# Replacements in a minibinder against tomato pathogenesis-related leaf protein 4

The target was pathogenesis-related leaf protein 4 from Solanum lycopersicum.

Target sequence: QNSPQDYLAVHNDARAQVGVGPMSWDANLASRAQNYANSRAGDCNLIHSGAGENLAKGGGDFTGRAAVQLWVSERPDYNYATNQCVGGKMCGHYTQVVWRNSVRLGCGRARCNNGWWFISCNYDPVGNWVGERPY

Starting binder: DKDKKINRFELEEIIEETEDLSIDEAYEKVLKILKKKKVKVNKRMKKIVKQLIKRFRKYGRFFLF

A model of the two together, with the target as the first chain:
Amino acid sequence: QNSPQDYLAVHNDARAQVGVGPMSWDANLASRAQNYANSRAGDCNLIHSGAGENLAKGGGDFTGRAAVQLWVSERPDYNYATNQCVGGKMCGHYTQVVWRNSVRLGCGRARCNNGWWFISCNYDPVGNWVGERPY
Amino acid sequence: DKDKKINRFELEEIIEETEDLSIDEAYEKVLKILKKKKVKVNKRMKKIVKQLIKRFRKYGRFFLF
């Protein structure tokens, strides 16, 4: 499953949990994300195209909801008081999901040559600025 | 002249490129790059840069993958 609502529902639930407003779908961001996912389908490597982007890959039935749930699962690894990740842990996917000022979302999914799925989401305005908290 | 922000993704890429330098040399190089990019380099930013270099050396790339 890879509908806009699959991505929006999980994003907006996580955002509501921290008191930030919902995102809405943006077709231009989605087209950009889909084009990038298509470009990575050959090697399926998680290489970023730029800021304002969350990536995931997975085997089997890897859905849009599953990808966003992976990003949200970093919440315990984000220390709000210090605005840092717990040492050795990633947290930047989560902080982008809940980034208050990021209000537009667009995502795409491509089947990789190895049989896995590659997912990219783009955010506008871009989040994850040094020195700023997500909320 | 308005001071620009820098994204955490971009800063970690810059820091990664300095991995062969000493921490002090990496710190000075990163600050020079930020200044060339017109990024605000105040006391708070200097502290953040030093902390991120040390964390990157200890843990590798860890903020965003």
């Amino acid at each position: 499953q890879n509908s806009p609502q699959d991505y929006l529902a999980v994003h907006n639930d996580a955002r509501a949990q921290v008191g930030v407003g919902p995102m809405s779908w943006d077709a231009n961001l989605a087209s950009r994300a889909q084009n990038y996912a298509n470009s990575r389908a050959g090697d399926c490597n998680l290489i970023h195209s730029g800021a304002g982007e969350n990536l995931a890959k997975g085997g089997g039935d890897f859905t849009g909801r599953a990808a966003v749930q992976l990003w949200v699962s970093e919440r315990p690894d984000y220390n709000y008081a210090t605005n840092q990740c717990v040492g050795g842990k990633m947290c930047g996917h989560y902080t982008q999901v809940v980034w208050r000022n990021s209000v537009r979302l667009g995502c795409g999914r491509a089947r990789c040559n190895n049989g896995w799925w590659f997912i990219s989401c783009n955010y506008d305005p871009v989040g994850n600025w040094v020195g700023e908290r997500p909320y | 002249d308005k001071d620009k922000k820098i994204n955490r993704f971009e800063l970690e890429e810059i820091i990664e490129e300095t991995e062969d330098l000493s921490i002090d040399e990496a710190y000075e190089k990163v600050l020079k790059i930020l200044k060339k990019k017109k990024v605000k380099v105040n006391k708070r930013m200097k502290k953040i840069v030093k902390q991120l270099i040390k964390r990157f050396r200890k843990y590798g790339r860890f903020f965003l993958f």

Nothing here was measured experimentally; structures and binding effects alike were computational predictions.

1. With p.Phe9Tyr, predicted binding stayed put. This ring in the binder's first helix lay against target His48 and Gly50, and tyrosine also reached Ala51. The hydroxyl apparently added little, and the starting design remained the parent sequence.

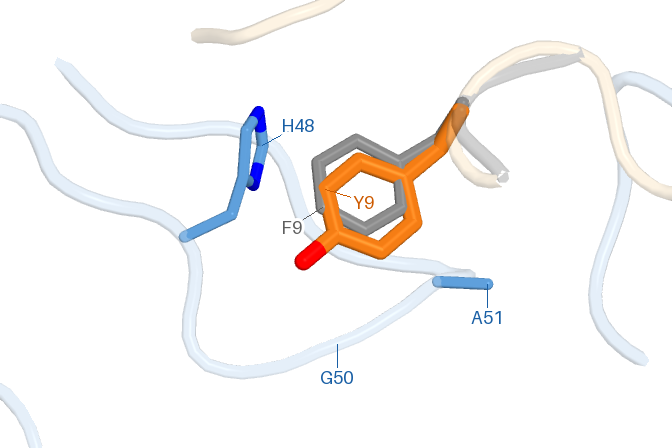
The p.Phe9Tyr site, with the old side chain gray, the new one orange, and target His48, Gly50 and Ala51 blue. These views use one predicted model apiece and draw its polar contacts as dashes; a bond that most other predictions lack is treated as absent in the text.

2. Making p.Asn7Thr/p.Phe9Tyr/p.Arg44Gln/p.Tyr59His left modelled binding about the same. In the binder's N-terminal loop, Thr7 still met target Ala51 and Trp129 but lacked asparagine's hydrogen bonds to the Gly127 and Asn128 backbone. In helix 3, Gln44 only grazed target Gly131, and His59 lost target Gly87. Contacts gained elsewhere may have compensated; nothing was retained.

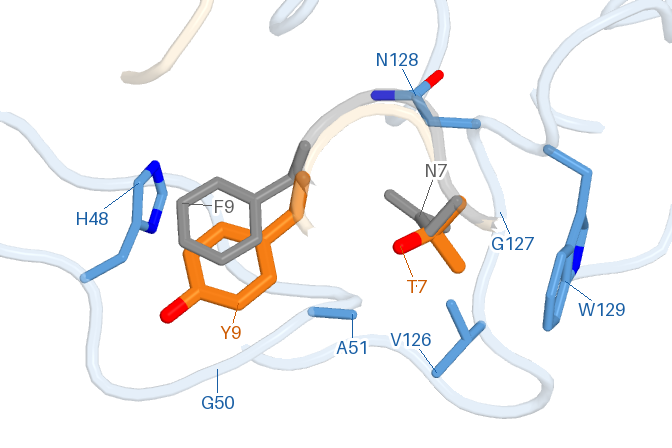
Replacements p.Asn7Thr/p.Phe9Tyr beside target His48, Ala51 and Trp129.

3. For p.Asn7Thr/p.Gln51His, the model returned essentially unaltered binding. Thr7 again shed asparagine's hydrogen bonds, while His51 in helix 3 rested against target Gln84 instead of hydrogen-bonding to it. Those bonds seemed dispensable, and the parent sequence stood.

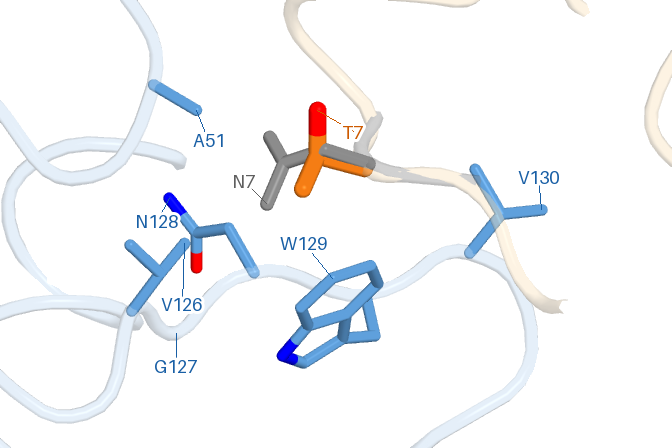
Replacement p.Asn7Thr near target Ala51, Gly127, Asn128 and Trp129.

4. Next came p.Ile6Glu/p.Arg8Ser/p.Arg44Tyr/p.Phe65Ser, and predicted affinity worsened greatly. Binder Ile6 and Arg8 had made backbone hydrogen bonds with target Val130 and Asn128, while binder Arg44 and Phe65 had touched target Gly131 and Met90. The rejected variant could not be placed reliably, so lost nonpolar packing was only a possible cause.

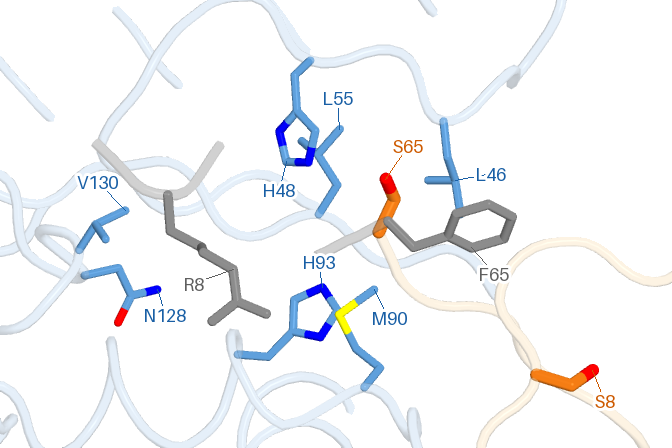
Replacements p.Arg8Ser/p.Phe65Ser with target His48, Met90, Asn128 and Val130.

5. The p.Asn7Gly/p.Phe9Thr/p.Arg55Met/p.Leu64Thr variant was predicted to bind far worse and was dropped. The binder shifted: Thr9 lost the ring's seat on target His48 and Gly50, Met55 in helix 3 lost the hydrogen bond to the target's Cys85 backbone, and Gly7 and Thr64 made only glancing contact. No single replacement could be blamed.

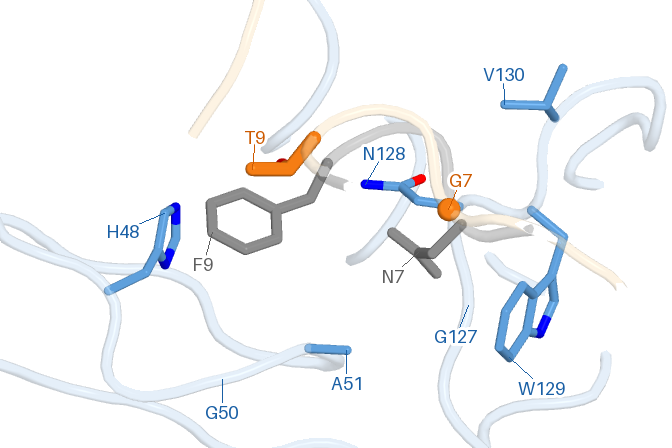
Replacements p.Asn7Gly/p.Phe9Thr with target His48, Gly50 and Trp129.

6. Against the parent sequence, p.Lys5Arg/p.Phe9Tyr/p.Gln51His/p.Phe63Asp was computed to be the stronger binder and replaced it. Arg5 preserved the packing on target Trp129 and the salt bridge to Glu132. In the binder's C-terminal tail, Phe63 had contacted target Cys85, Cys91, Gly92 and Asn128, whereas Asp63 lay against target Met90. Binder Arg55 gained hydrogen bonds to the target backbone at Gly87 and Lys89, which may have helped, though the gain could not be assigned to one replacement.

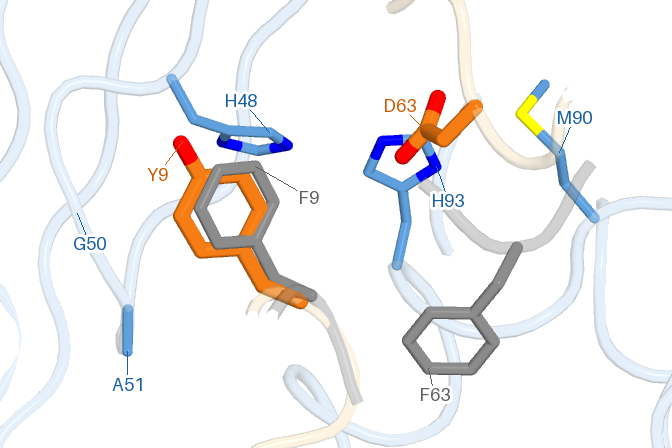
Replacements p.Phe9Tyr/p.Phe63Asp near target His48, Gly50 and Met90, with the old binder laid onto the new pose.

7. With p.Asn7Ser/p.Arg8Ile/p.Arg44Lys/p.His51Lys, expected binding held steady, so the parent sequence stayed. Ile8 in helix 1 lost arginine's hydrogen bond to target Thr95 but kept the backbone pairing with target Asn128 and met Val130, suggesting that arginine was unnecessary there. Ser7 lost target Ala51, while Lys44 and Lys51 hydrogen-bonded to target Gly131 and Gln84, respectively.

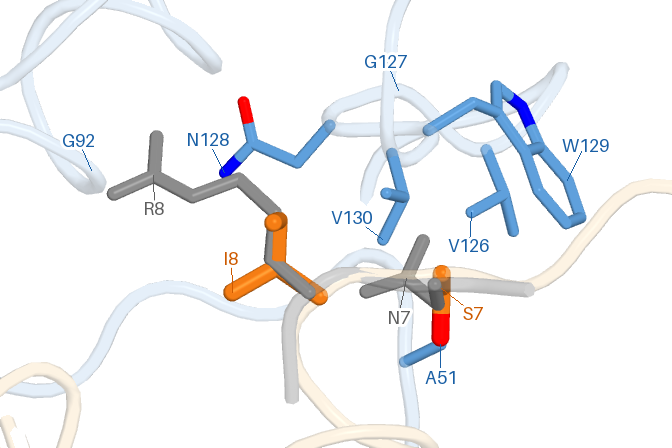
Replacements p.Asn7Ser/p.Arg8Ile beside target Asn128, Trp129 and Val130.

8. Introducing p.Tyr59Asn/p.Phe65Asn lowered predicted binding, and the pair was discarded. Tyr59 in helix 3 had covered target Gly87 and Gly88; asparagine offered a hydrogen bond to the Gly88 backbone instead. The binder's last residue left target Leu46 and Met90, bonding to the Leu55 backbone and touching His93. Glycines expose flat backbone that suits a ring, so losing Tyr59 plausibly contributed.

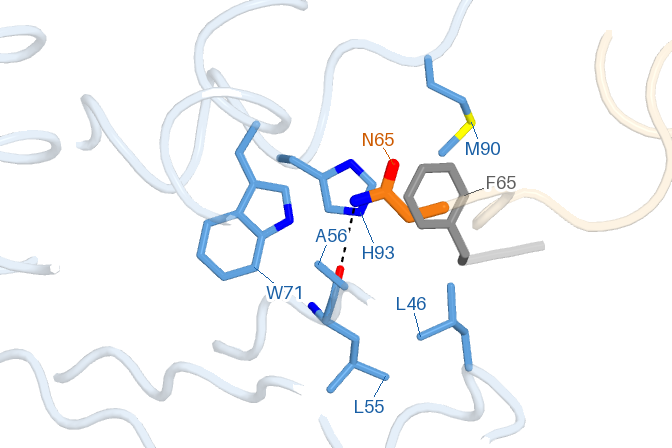
Replacement p.Phe65Asn among target Leu46, Leu55, Met90 and His93.

9. For p.Arg8His, the model gave improved binding, and this became the parent sequence. Histidine kept the backbone pairing with target Asn128, gave up the bond to Thr95 and settled against Val130. Binder Tyr9 and Leu64 picked up target Ala51 and Gly92. Isoleucine had made the same contacts at position 8 in a neutral combination, so contacts alone did not explain the gain.

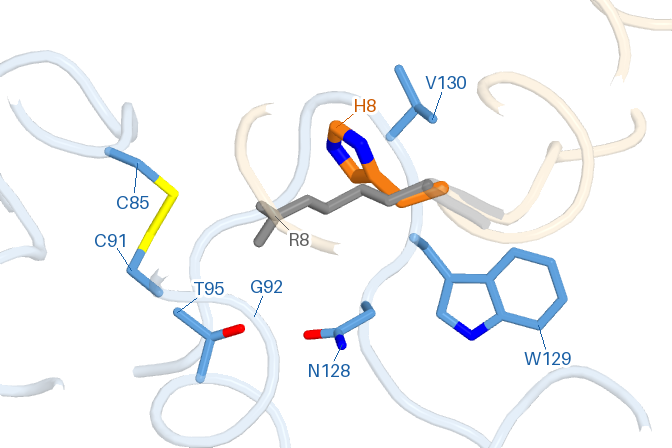
Replacement p.Arg8His with target Thr95, Asn128 and Val130.

10. Then came p.Asn7Thr/p.Phe65Asn; computed affinity improved slightly, and both were carried forward. Thr7 kept its packing without asparagine's hydrogen bonds, and Asn65 rested on target Met90, which Phe65 had only brushed in this parent sequence. Binder Phe62 gained backbone hydrogen bonds with target Cys91 and Gly92, so a reseated tail may have supplied the benefit.

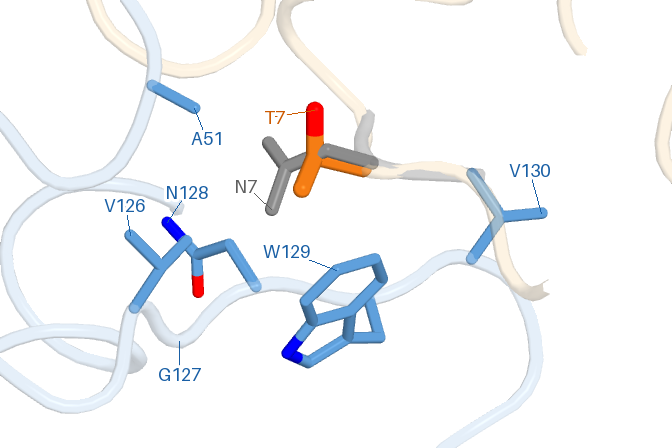
Replacement p.Asn7Thr beside target Ala51, Asn128 and Trp129.

11. The p.Asn42Asp/p.Arg44Tyr/p.Ile48Thr/p.Lys54Arg variant was expected to bind slightly worse and was not kept. Binder positions 42 and 54 made no lasting contact before or after, and position 48 stayed marginal. Tyr44 hydrogen-bonded to target Asn83 in place of Gly131. The binder moved and its Leu11 left target Val130, perhaps outweighing the new contacts.

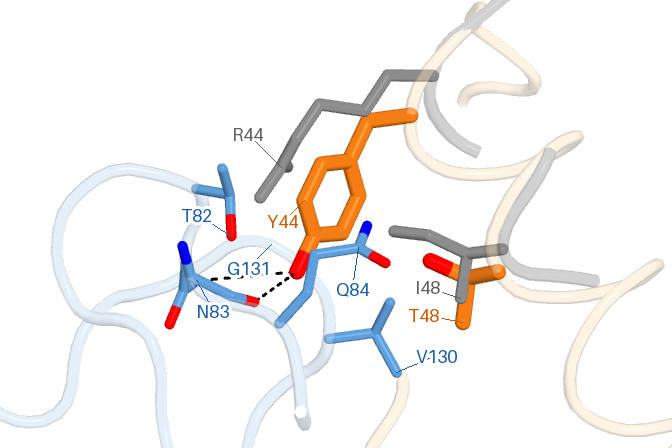
Replacements p.Arg44Tyr/p.Ile48Thr near target Asn83, Gln84 and Gly131, with the old binder superposed on the new pose.

12. Compared with the parent sequence, p.His51Tyr/p.Phe62Ile/p.Asp63His/p.Leu64Ser was modelled as an equally good binder and was not adopted. Tyr51 still met target Gln84, but Ile62 disengaged, His63 traded target His48, Gly92 and His93 for Met90, and Ser64 hardly reached the surface. New hydrogen bonds from binder Arg55 and Asn65 to target Cys85 and His48 may have offset these losses.

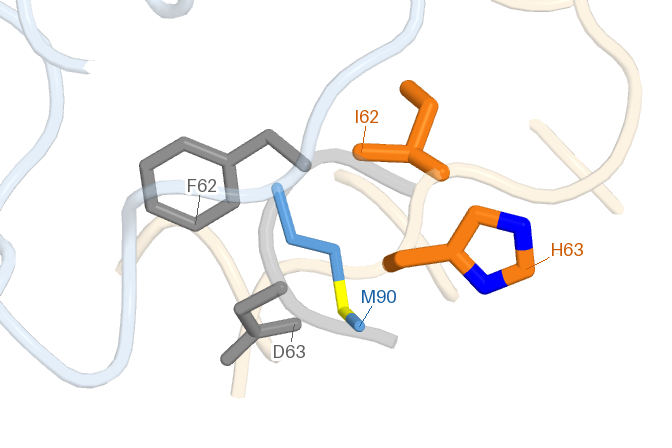
Replacements p.Phe62Ile/p.Asp63His by target Met90, with the old binder overlaid on the new pose.

13. With p.Asp63Thr, predicted binding did not move appreciably, and the parent sequence remained. Like aspartate, threonine hydrogen-bonded to target His48 and, through its own backbone, to His93. The negative charge therefore seemed unnecessary.

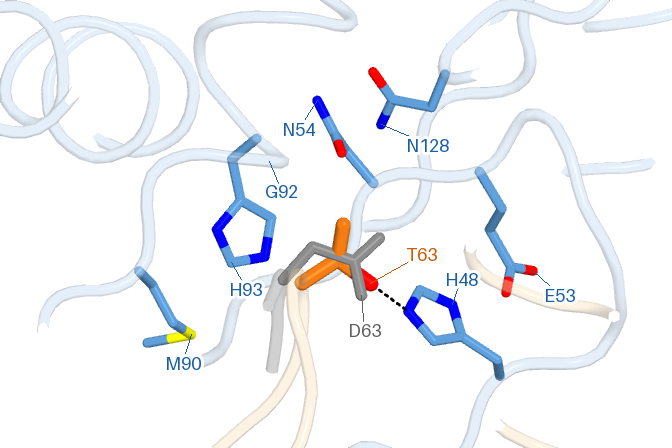
Replacement p.Asp63Thr with target His48, Gly92 and His93.

14. Making p.Arg55Phe reduced modelled binding, so arginine stayed. It had donated hydrogen bonds to the target backbone at Gly87 and Lys89, which a phenyl ring cannot do. Phenylalanine leaned on target Gly88 instead, the pose shifted, and binder Arg44 and His51 lost target Gly131 and Gln84. Arginine probably helped hold helix 3 in place.

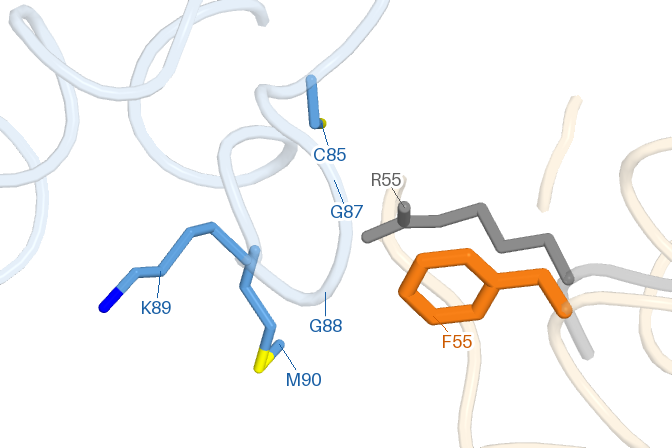
Replacement p.Arg55Phe beside target Gly87, Gly88 and Lys89.

15. For p.His8Met/p.Tyr9Phe/p.Lys29Glu/p.Arg55Ile, the model indicated impaired binding, and the variant was set aside. Met8 and Phe9 reproduced their predecessors' contacts, and position 29 in helix 2 remained outside the interface. Ile55 exchanged arginine's hydrogen bonds for contact with target Gly88, and binder Arg44 and His51 again let go. That resemblance to variant 14 made position 55 the likeliest cause.

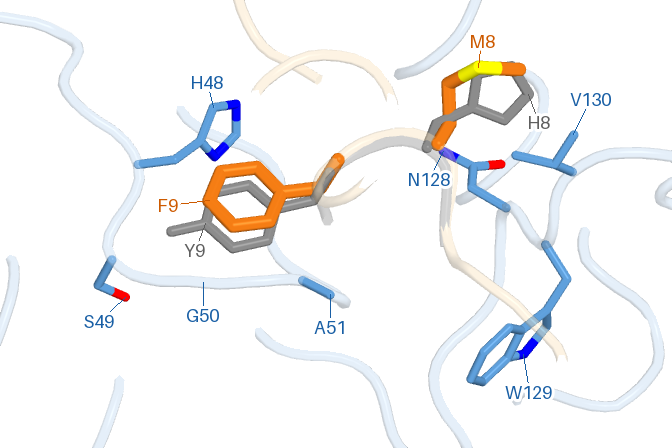
Replacements p.His8Met/p.Tyr9Phe with target His48, Gly50, Asn128 and Val130.

16. With p.Arg5Lys/p.Asp63Phe, computed affinity was maintained, and neither was taken forward. Lys5 preserved the salt bridge to target Glu132. Phe63 gave up target His48 and His93 but lay against Cys85, Gly92 and Asn128, pairing with the Gly92 backbone. Packing apparently substituted for the polar contacts.

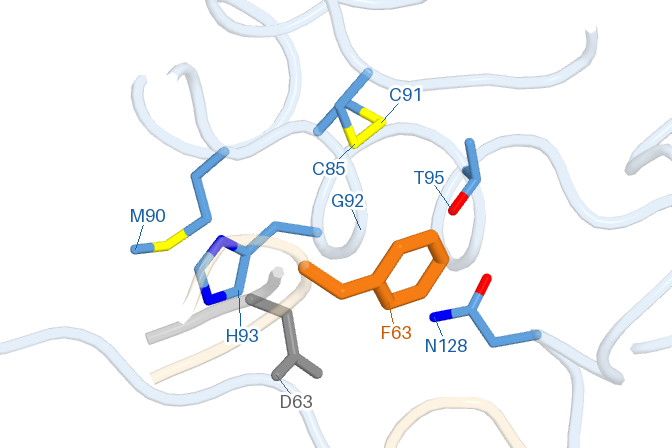
Replacement p.Asp63Phe among target Cys85, Gly92, His93 and Asn128.

The best design was variant 10, which carried p.Lys5Arg/p.Asn7Thr/p.Arg8His/p.Phe9Tyr/p.Gln51His/p.Phe63Asp/p.Phe65Asn and was predicted to bind far better than the starting binder, with a confidently modelled interface.

Final binder: DKDKRITHYELEEIIEETEDLSIDEAYEKVLKILKKKKVKVNKRMKKIVKHLIKRFRKYGRFDLN

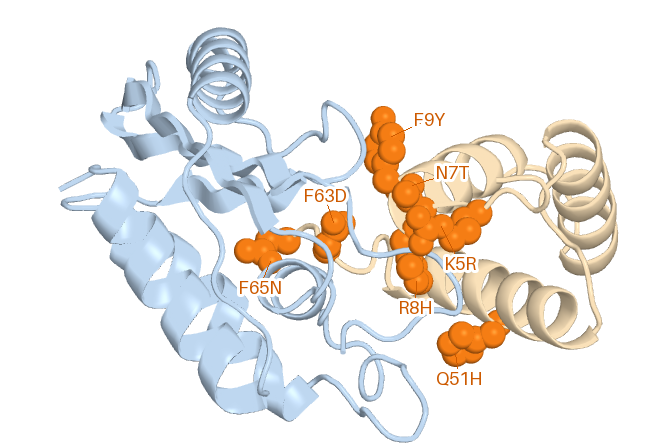
The whole final complex, with the target pale blue, the binder pale orange, and side chains that differ from the start as orange spheres.

The predictions favored a binder that followed the target's Asn128 to Glu132 loop, pairing backbones through binder positions 6 and 8 and surrounding target Val130 with binder Ile6, His8, Leu11 and Met45. Histidine at position 8 was the only replacement that helped on its own. Either arginine or lysine at position 5 suited target Trp129 and Glu132, and either phenylalanine or tyrosine at position 9 suited target His48 and Gly50.

At the target's Gly87 to Lys89 loop, the predictions favored binder Arg55 as a hydrogen-bond donor and, less certainly, a ring at position 59. Binder positions 7, 51 and 63 accepted several side chains, and the tail tolerated considerable rearrangement. The changes to avoid were nonpolar replacements of Arg55 and, on evidence from combined replacements only, small polar residues at positions 8, 9 or 59, or a charge at position 6.